# Computational notebook: nanobody candidates against a carbohydrate-binding domain

Target: carbohydrate-binding domain-containing protein, from unclassified Acidobacteriota (possibly one domain of it): MERPRWTAPRVEDPWSWEDVPPLPPLVRAEDGSAAEQETRVRVAWDETALHVRFDCVDRHAWGTLTRRDDPLWQEEVVEVFLAPGEADPVDYLEFEVSPGGVLFDAKIHNPTSLRADLRADTSWDCPGLRWEAGAGTARQDWWAVLRLPWNGLLEGEPPPPVWRANFYRIERPGDGPVEYSAWSPTHARPADFHRPAWFGVLELGRMR

Starting nanobody, the first reference: EVQLVESGGGLVQAGGSLRLSCVASGIDVAINNLAWYRQPPGNERDWVATIYLDNPFYADSVKGRFTVSRDNAKNTLYLQMNSLEPEDTATYYCWDFDYDIWGQGTLVTVSS

Here is the predicted structure of the unmutated complex.
Amino acid sequence: MERPRWTAPRVEDPWSWEDVPPLPPLVRAEDGSAAEQETRVRVAWDETALHVRFDCVDRHAWGTLTRRDDPLWQEEVVEVFLAPGEADPVDYLEFEVSPGGVLFDAKIHNPTSLRADLRADTSWDCPGLRWEAGAGTARQDWWAVLRLPWNGLLEGEPPPPVWRANFYRIERPGDGPVEYSAWSPTHARPADFHRPAWFGVLELGRMR
Amino acid sequence: EVQLVESGGGLVQAGGSLRLSCVASGIDVAINNLAWYRQPPGNERDWVATIYLDNPFYADSVKGRFTVSRDNAKNTLYLQMNSLEPEDTATYYCWDFDYDIWGQGTLVTVSS
């Protein structure tokens, strides 16, 4: 089982997303083939937080859900899945942002990678989390950023150097096929984002 | 061959109750992500309720009056609708997120 690996650069104020190298474009979650609607992800970190940015090509960005923890996966959404350490996680955190800047966050318990055993605590709100979305430079393109504070992710412990992670997107046109994209494809049909053995490996880069 | 079939609609007076059913075949209600939508006459479909990993979600307009649930032995999704109002008049549809499949709908008419 091959998983992608990525080293997130350490950043220090002042910094700019222009200086953070993007991951390879997300691929289709089912099989790793090229996505039609391109998504580029950038990840950086500092002593206070993990920073994630999505840039989405979109034929028609839309959303009708407006409240925190609404079921954003029913519409268009980008997603971050995270767990500390190198092991295949049983417990991990899920974050979702819509083109309208609505957030969903949850704690996930997934002991077997079988849906029958999957549980979500959708009442959990990550302390200190910041997020935003906005229009891109092209007609329907959009972007989202998340600032995921270590204190919210780890209850006061410093971040470990290695994490398991995935980055996803759902593009849900009103009258066309749904597209599911991932950093690390999860190799399921229909698409299934809750397969932690397939999560990629995210390393927190240090000084040279 | 995934199919969703809604039933239980009908005419009811304001303040009344109905329970809608969505019987699934070709998928397992226990593990699939399912939702209720409704389409009022002359309007677009609106989200009503979702069940996700046994967590229910509701649109503001129905919160406290409607309850989504499922019976895994019958492979059926339910929508219990209480304290019905004329604004609840719509065709109600069941939807599966994973397969992107809709049922044919069941009409609910709430008279004043």

Structures and outcomes alike were computed, not measured: the effect of each sequence change was inferred from how a structure prediction model judged the interface. Residues are numbered sequentially along each chain.

## 1. p.Asn33Ser/p.Phe97Tyr

p.Asn33Ser (CDR1)/p.Phe97Tyr (CDR3) / the target: predicted favorable. The pair was carried forward as the new reference. Binder Asn33 had made only slight contact with target Arg115, whereas Ser33 formed a hydrogen bond to target Trp73. Binder Phe97 had packed against target Trp73; Tyr97 kept that contact and added target Ile170 and Arg172. The likely reason is that tyrosine kept the aromatic ring while adding a polar group, though the two substitutions were not separated.

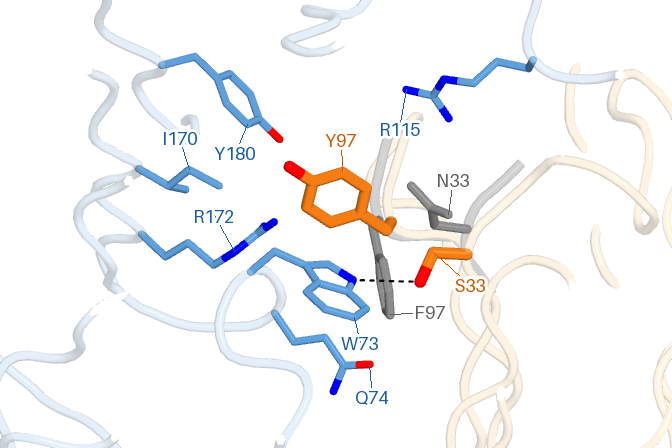
Close-up of p.Phe97Tyr and p.Asn33Ser with target Trp73, Gln74, Arg115, Ile170, Arg172 and Tyr180; the old side chains are gray, the new ones orange and the target's residues blue. Throughout, dashed lines are the polar contacts of just the one model drawn; the text follows the consensus of the predictions, so the two can differ.

## 2. p.Ile31Thr/p.Tyr52Trp

Given p.Ile31Thr (CDR1)/p.Tyr52Trp (CDR2), the variant was expected to fall short of the reference in binding the target, so the reference stayed as it was. Binder Thr31 still packed against target Arg115 and Ala116, and its backbone hydrogen-bonded to Arg115. Binder Tyr52 had packed on target Trp73; the larger Trp52 also reached target Ala120 and Thr122. The contacts lost nothing obvious and do not explain the poorer result.

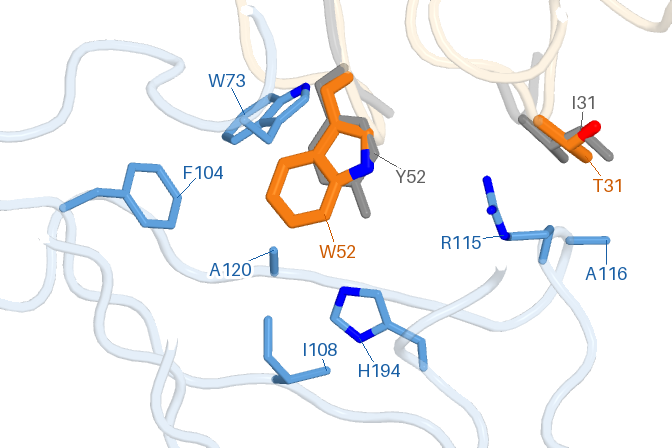
Close-up of p.Tyr52Trp and p.Ile31Thr with target Trp73, Phe104, Ile108, Arg115, Ala116, Ala120 and His194.

## 3. p.Ile31Tyr/p.Thr50Tyr

When p.Ile31Tyr (CDR1)/p.Thr50Tyr (CDR2) was introduced, the modelled complex with the target was far weaker, and the reference was retained. In the reference, binder Ile31 lay against target Arg115 and Ala116, while binder Thr50 packed on target Pro71 and Gln74 and hydrogen-bonded to Gln74. With both tyrosines present, the model could not place the interface with confidence. Two much bulkier side chains may have been hard to accommodate, but which one mattered more is unknown.

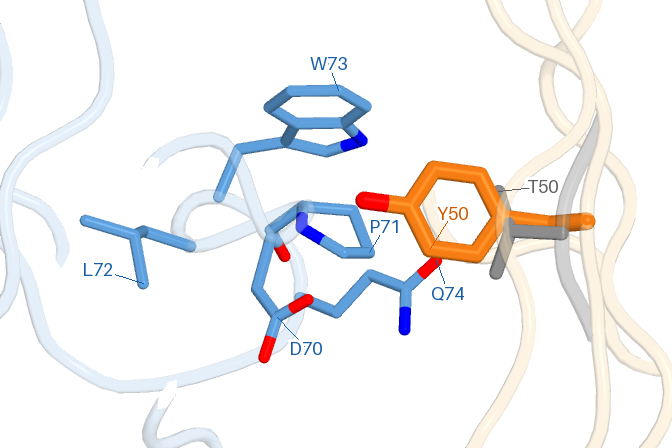
Close-up of p.Thr50Tyr, with the variant laid onto the earlier design's pose, and target Asp70, Pro71, Leu72, Trp73 and Gln74.

## 4. p.Asn55Arg/p.Tyr99His

Taken as a pair, p.Asn55Arg (CDR2)/p.Tyr99His (CDR3) appeared in the model to disfavor binding strongly. The reference did not change. Binder Asn55 had hydrogen-bonded to the backbone of target Ala120 and to target Thr122; Arg55 kept only the Thr122 interactions. Binder Tyr99 had packed on target Pro190, and His99 made little contact there. Binder Tyr97 gained contacts, including a hydrogen bond to target Trp73, but the one from binder Ser33 to Trp73 disappeared. The lost polar contacts probably outweighed the gains.

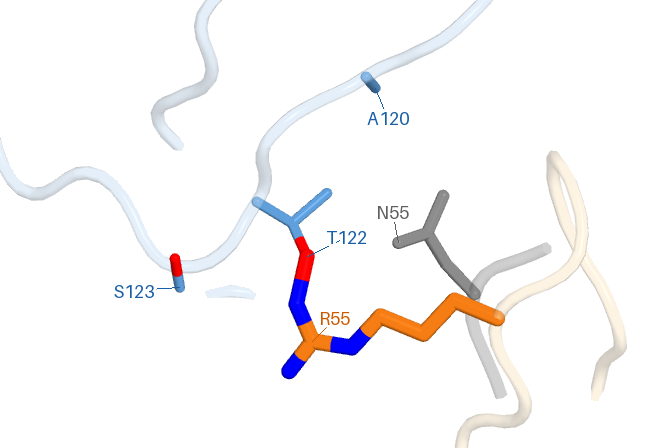
Close-up of p.Asn55Arg with target Ala120, Thr122 and Ser123.

## 5. p.Thr50Leu/p.Tyr99Phe

Looking at p.Thr50Leu (CDR2)/p.Tyr99Phe (CDR3), the predicted binding verdict was strongly unfavorable, and the candidate was set aside. Binder Thr50 had combined packing on target Pro71 and Gln74 with a hydrogen bond to Gln74; binder Tyr99 had rested against target Pro190. No reliable placement emerged for the variant. Leucine cannot form a side-chain hydrogen bond, which may have left Gln74 poorly satisfied, although the change at position 99 could also have contributed.

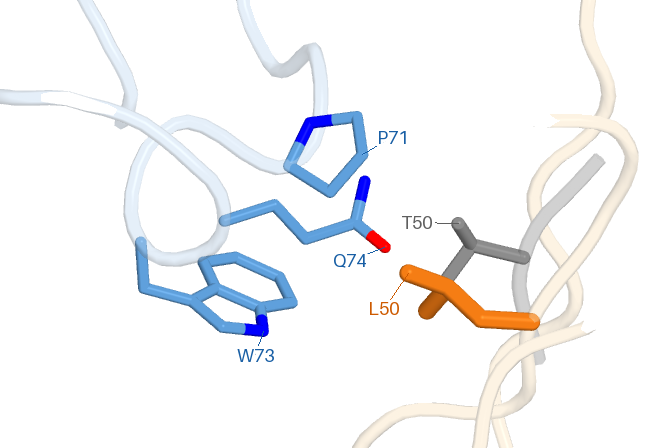
Close-up of p.Thr50Leu with target Pro71, Trp73 and Gln74.

## 6. p.Tyr52Trp/p.Asp54Gly

With p.Tyr52Trp/p.Asp54Gly (both CDR2) in place, binding to the target was predicted to be much weaker than for the reference, which therefore stood. Binder Trp52 packed on target Trp73, Ala120 and Thr122, a wider set than Tyr52 had touched. Binder Asp54 had no steady target contact, and neither did Gly54. Binder Tyr97 even gained packing on target Tyr180. The contacts do not account for the large drop; glycine's added loop flexibility is one possible cause.

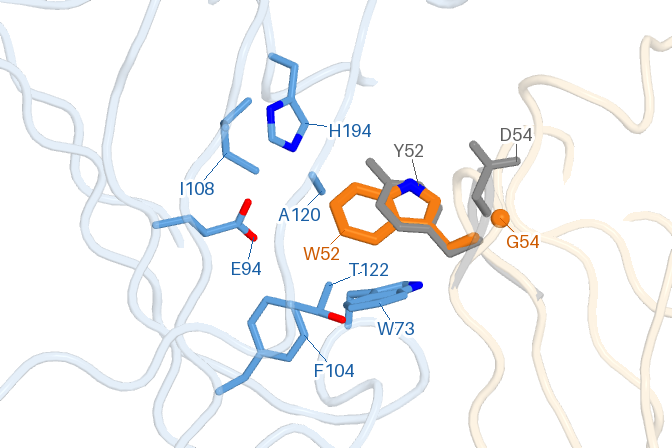
Close-up of p.Tyr52Trp and p.Asp54Gly with target Trp73, Glu94, Phe104, Ile108, Ala120, Thr122 and His194.

## 7. p.Phe57Glu/p.Asp100Tyr

p.Phe57Glu (CDR2)/p.Asp100Tyr (CDR3) / the target: predicted strongly unfavorable. The reference was kept. Binder Phe57 had packed on target Asp69, Pro71, Trp73, Phe104 and Thr122, while binder Asp100 had only grazed target Val178. The model gave no dependable pose for the variant. Replacing a hydrophobic ring with a charged side chain in a largely nonpolar pocket, close to the acidic Asp69, probably hurt, but the share due to Tyr100 was not isolated.

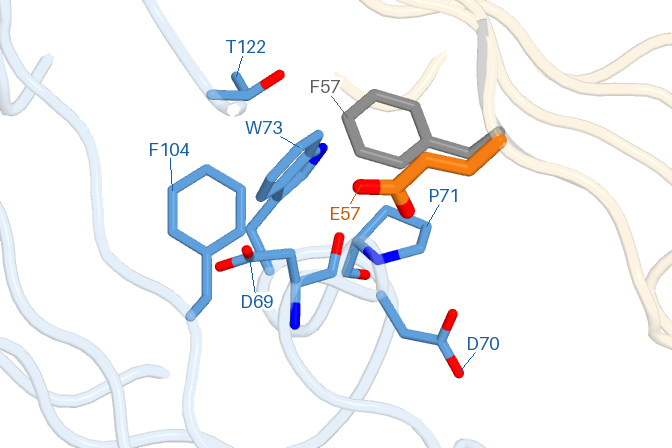
Close-up of p.Phe57Glu, with the variant laid onto the earlier design's pose, and target Asp69, Asp70, Pro71, Trp73, Phe104 and Thr122.

## 8. p.Tyr52Trp/p.Pro56Leu

Given p.Tyr52Trp/p.Pro56Leu (both CDR2), the variant was expected to surpass the reference in binding the target, and it became the new reference. Binder Trp52 again packed on target Trp73, Ala120 and Thr122, where Tyr52 had packed on Trp73 alone. Neither Pro56 nor Leu56 of the binder steadily touched the target. Binder Tyr97 gained target Tyr180, while binder Phe57 lost Thr122. The broader aromatic surface of Trp52 may have helped, but it had not done so beside other partners, so the combination must take the credit.

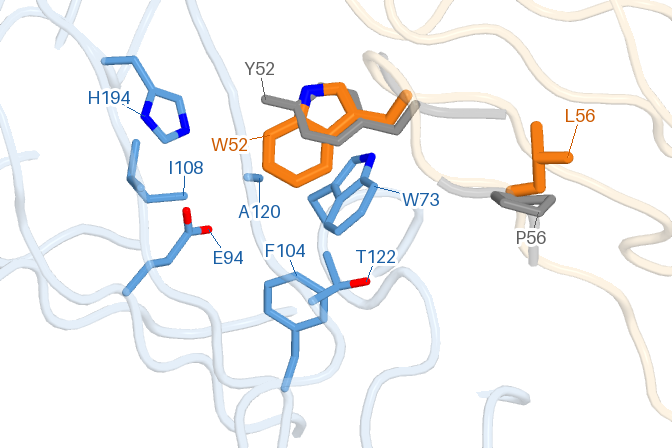
Close-up of p.Tyr52Trp and p.Pro56Leu with target Trp73, Glu94, Phe104, Ile108, Ala120, Thr122 and His194.

## 9. p.Thr50Ile/p.Leu53Phe

When p.Thr50Ile/p.Leu53Phe (both CDR2) was introduced, the complex with the target was predicted to be far weaker. The reference remained in place. Binder Ile50 still packed on target Pro71 and Gln74 but lost the hydrogen bond to Gln74. Binder Leu53 had covered target Leu118, Arg119 and Ala120; Phe53 shifted to Arg115, Leu118 and His194. Binder Ser33 also lost its hydrogen bond to target Trp73. The loss of polar pairing is a plausible cause, shared with the bulkier residue at 53.

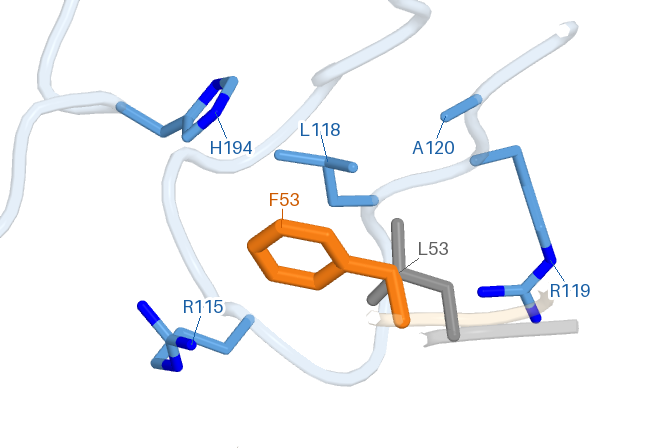
Close-up of p.Leu53Phe with target Arg115, Leu118, Arg119, Ala120 and His194.

## 10. p.Ile31Val/p.Tyr99Ala

Taken together, p.Ile31Val (CDR1)/p.Tyr99Ala (CDR3) appeared in the prediction to be binding-neutral, and the pair was not carried forward. Binder Val31 packed on target Arg115 and Ala116 just as Ile31 had. Binder Ala99 gave up the contact that Tyr99 had made with target Pro190, and binder Tyr97 lost target Tyr180. Valine is a close aliphatic match for isoleucine, which probably explains why position 31 tolerated it; the Pro190 contact seemed to add little.

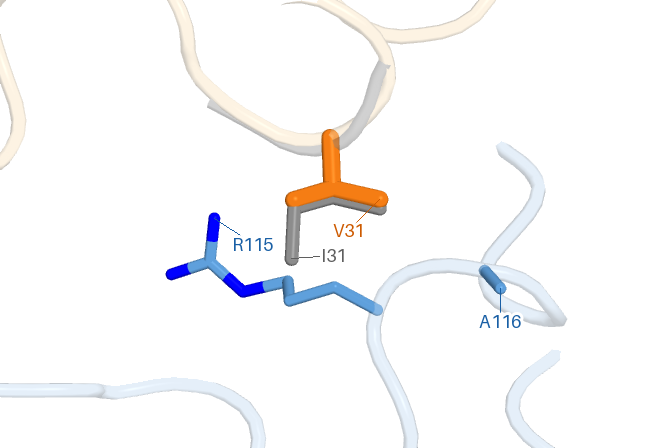
Close-up of p.Ile31Val with target Arg115 and Ala116.

## 11. p.Leu53Met/p.Trp95Thr

Looking at p.Leu53Met (CDR2)/p.Trp95Thr (CDR3), the predicted binding verdict was strongly unfavorable, leaving the reference unchanged. Binder Met53 kept target Leu118 and Ala120 but exchanged Arg119 for His194. Binder Trp95 had packed on target Gln74 and Arg172; Thr95 had no steady contact. Binder Tyr97 then lost its packing on target Trp73, Ile170 and Tyr180. Losing the large ring at 95 probably loosened this part of CDR3, though Met53 may have added to the damage.

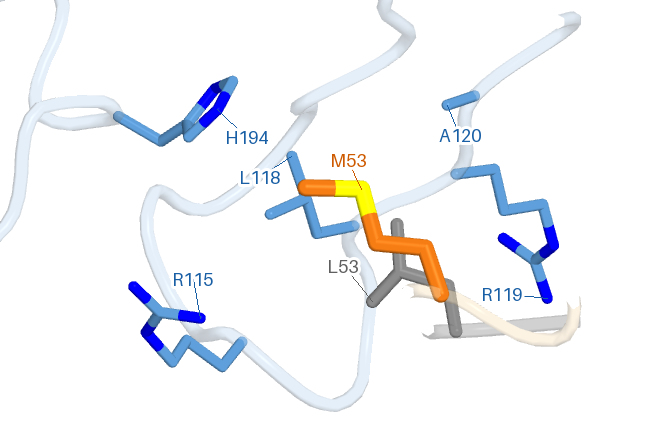
Close-up of p.Leu53Met with target Arg115, Leu118, Arg119, Ala120 and His194.

## 12. p.Leu53Trp/p.Asp100Met

With p.Leu53Trp (CDR2)/p.Asp100Met (CDR3) in place, binding to the target was predicted to be much weaker than for the reference, which was retained. Binder Leu53 had packed on target Leu118, Arg119 and Ala120, and binder Asp100 had formed a salt bridge with target Arg172. The variant's interface could not be modelled with confidence. Methionine carries no charge to pair with Arg172, a likely cost, but the much larger Trp53 was an equally possible culprit.

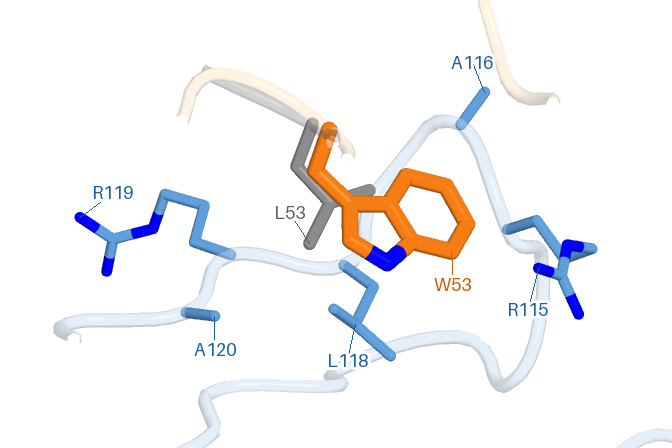
Close-up of p.Leu53Trp with target Arg115, Ala116, Leu118, Arg119 and Ala120.

## 13. p.Thr50Asn/p.Trp52Tyr

p.Thr50Asn/p.Trp52Tyr (both CDR2) / the target: predicted strongly unfavorable. The candidate was dropped. Binder Asn50 kept the hydrogen bond to target Gln74 and packed on it, but no longer touched target Pro71. Binder Tyr52 held target Trp73 without the Ala120 and Thr122 contacts of Trp52, and binder Leu53 lost target Arg119. The reduced packing probably mattered, and the hydrogen bond at position 50 was not enough to compensate.

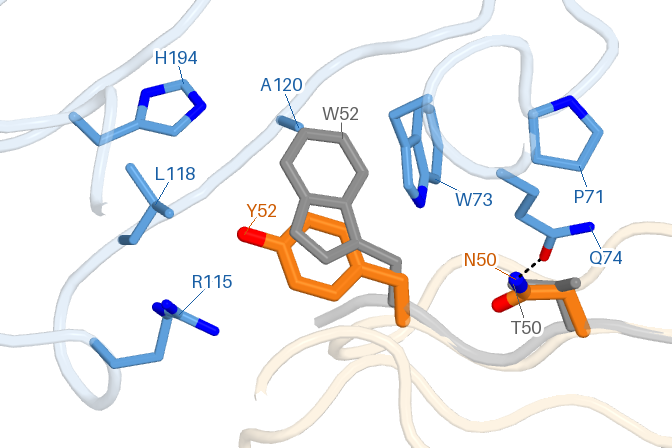
Close-up of p.Trp52Tyr and p.Thr50Asn with target Pro71, Trp73, Gln74, Arg115, Leu118, Ala120 and His194.

## 14. p.Ile31Met/p.Thr50Gln

Given p.Ile31Met (CDR1)/p.Thr50Gln (CDR2), the variant was expected to fall far short of the reference in binding the target, and the reference stayed. Binder Ile31 had packed on target Arg115 and Ala116, and binder Thr50 had both packed on and hydrogen-bonded to target Gln74, with Pro71 alongside. The model reached no trustworthy arrangement for the new pair. Both replacements were longer and more flexible, which may have suited these close contacts poorly.

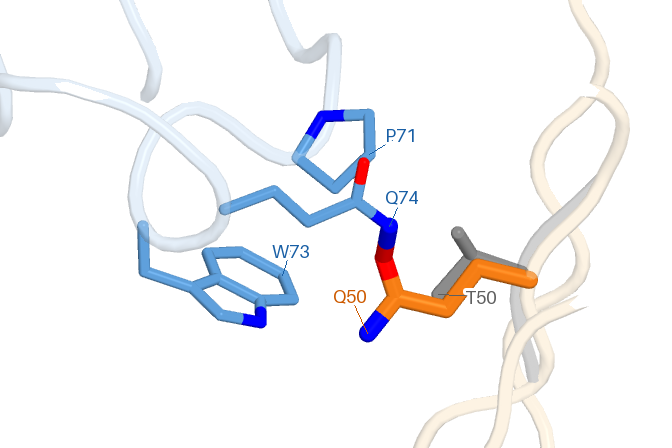
Close-up of p.Thr50Gln with target Pro71, Trp73 and Gln74.

## 15. p.Asp54Gly/p.Tyr97Arg

When p.Asp54Gly (CDR2)/p.Tyr97Arg (CDR3) was introduced, the modelled complex with the target was far weaker. The reference was unchanged. Binder Asp54 had made only marginal contact with target Arg119, whereas binder Tyr97 had packed on target Trp73, Ile170, Arg172 and Tyr180. No confident interface was predicted for the variant. Arginine lacks the aromatic ring and brings a positive charge near target Arg172, a probable source of repulsion, although Gly54 may have contributed.

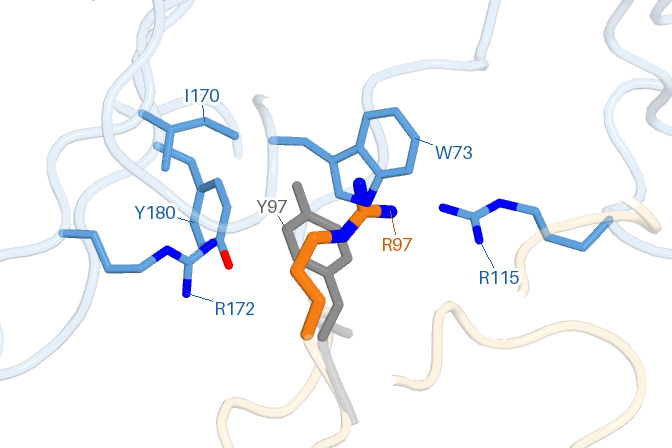
Close-up of p.Tyr97Arg, with the variant laid onto the earlier design's pose, and target Trp73, Arg115, Ile170, Arg172 and Tyr180.

## 16. p.Ile31Asp/p.Trp52Phe

Taken as a pair, p.Ile31Asp (CDR1)/p.Trp52Phe (CDR2) appeared in the model to disfavor binding strongly, and the reference was kept. Binder Asp31 still packed on target Arg115 but lost Ala116. Binder Phe52 retained target Trp73 and lost Ala120 and Thr122, while binder Thr50 lost target Pro71. The smaller ring at 52 probably left part of the surface uncovered; Asp31, despite its charge, formed no salt bridge with Arg115.

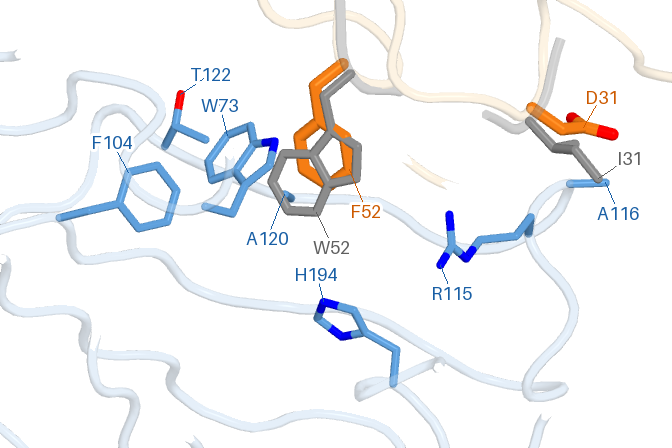
Close-up of p.Trp52Phe and p.Ile31Asp with target Trp73, Phe104, Arg115, Ala116, Ala120, Thr122 and His194.

## 17. p.Phe57Val/p.Tyr99Phe

Looking at p.Phe57Val (CDR2)/p.Tyr99Phe (CDR3), the predicted binding verdict was strongly unfavorable, and the reference was not replaced. Binder Phe57 had packed on target Pro71, Trp73 and Phe104; Val57 kept only Pro71. Binder Phe99 still packed on target Pro190. Elsewhere, binder Asn55 lost its hydrogen bond to the backbone of target Ala120, and binder Tyr97 lost Ile170 and Tyr180. The smaller, non-aromatic side chain at 57 was the likelier cause, though the pair was not separated.

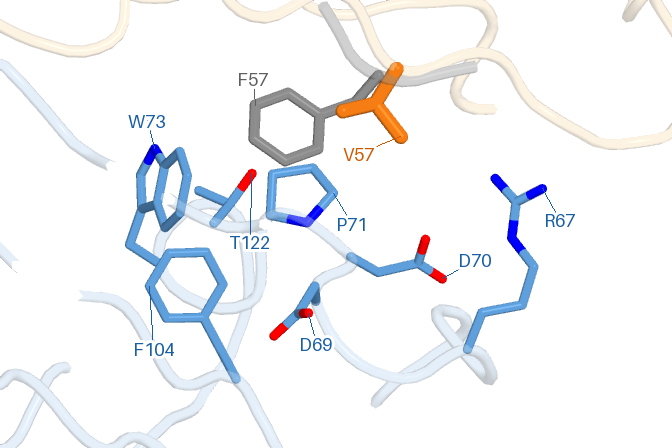
Close-up of p.Phe57Val with target Arg67, Asp69, Asp70, Pro71, Trp73, Phe104 and Thr122.

## The final reference

The overall best was the candidate from section 8, which combined p.Asn33Ser, p.Tyr52Trp, p.Pro56Leu and p.Phe97Tyr and was predicted to bind far better than the starting nanobody.

Final nanobody: EVQLVESGGGLVQAGGSLRLSCVASGIDVAINSLAWYRQPPGNERDWVATIWLDNLFYADSVKGRFTVSRDNAKNTLYLQMNSLEPEDTATYYCWDYDYDIWGQGTLVTVSS

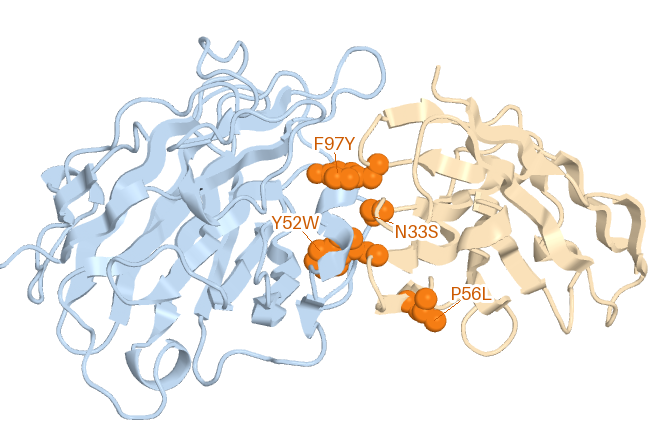
The whole final complex, with the target in pale blue, the binder in pale orange and the side chains that differ from the start as orange spheres.

## What this target wants from a binder

The predictions favored an aromatic cluster around target Trp73. Binder position 97 suited tyrosine, and position 57 appeared to need phenylalanine's ring; glutamate and valine there both appeared in much poorer pairs. Tryptophan at 52 covered the most surface, but was favorable only alongside Leu56. Trp95 was also best left in place.

Around this cluster, size and polarity seemed finely balanced. Position 50 favored threonine, which is small and able to hydrogen-bond to target Gln74: tyrosine, leucine, isoleucine, asparagine and glutamine all came in pairs that fared far worse. Position 53 favored leucine over phenylalanine, methionine or tryptophan, and position 31 favored a compact aliphatic residue, isoleucine or valine. Ser33 and Asn55 supplied useful hydrogen bonds.

The target's arginines favored acidic partners: binder Asp60 with Arg67, Asp98 with Arg115 and Asp100 with Arg172. The first two were never varied, so their importance is inferred from contacts alone. Position 99 looked more forgiving, since alanine there accompanied a neutral result.

What the predictions advised against was added positive charge near Arg172, glycine at position 54, and oversized side chains at 31, 50 or 53. Because every substitution was tested in a pair, these remain leanings rather than settled rules for single positions.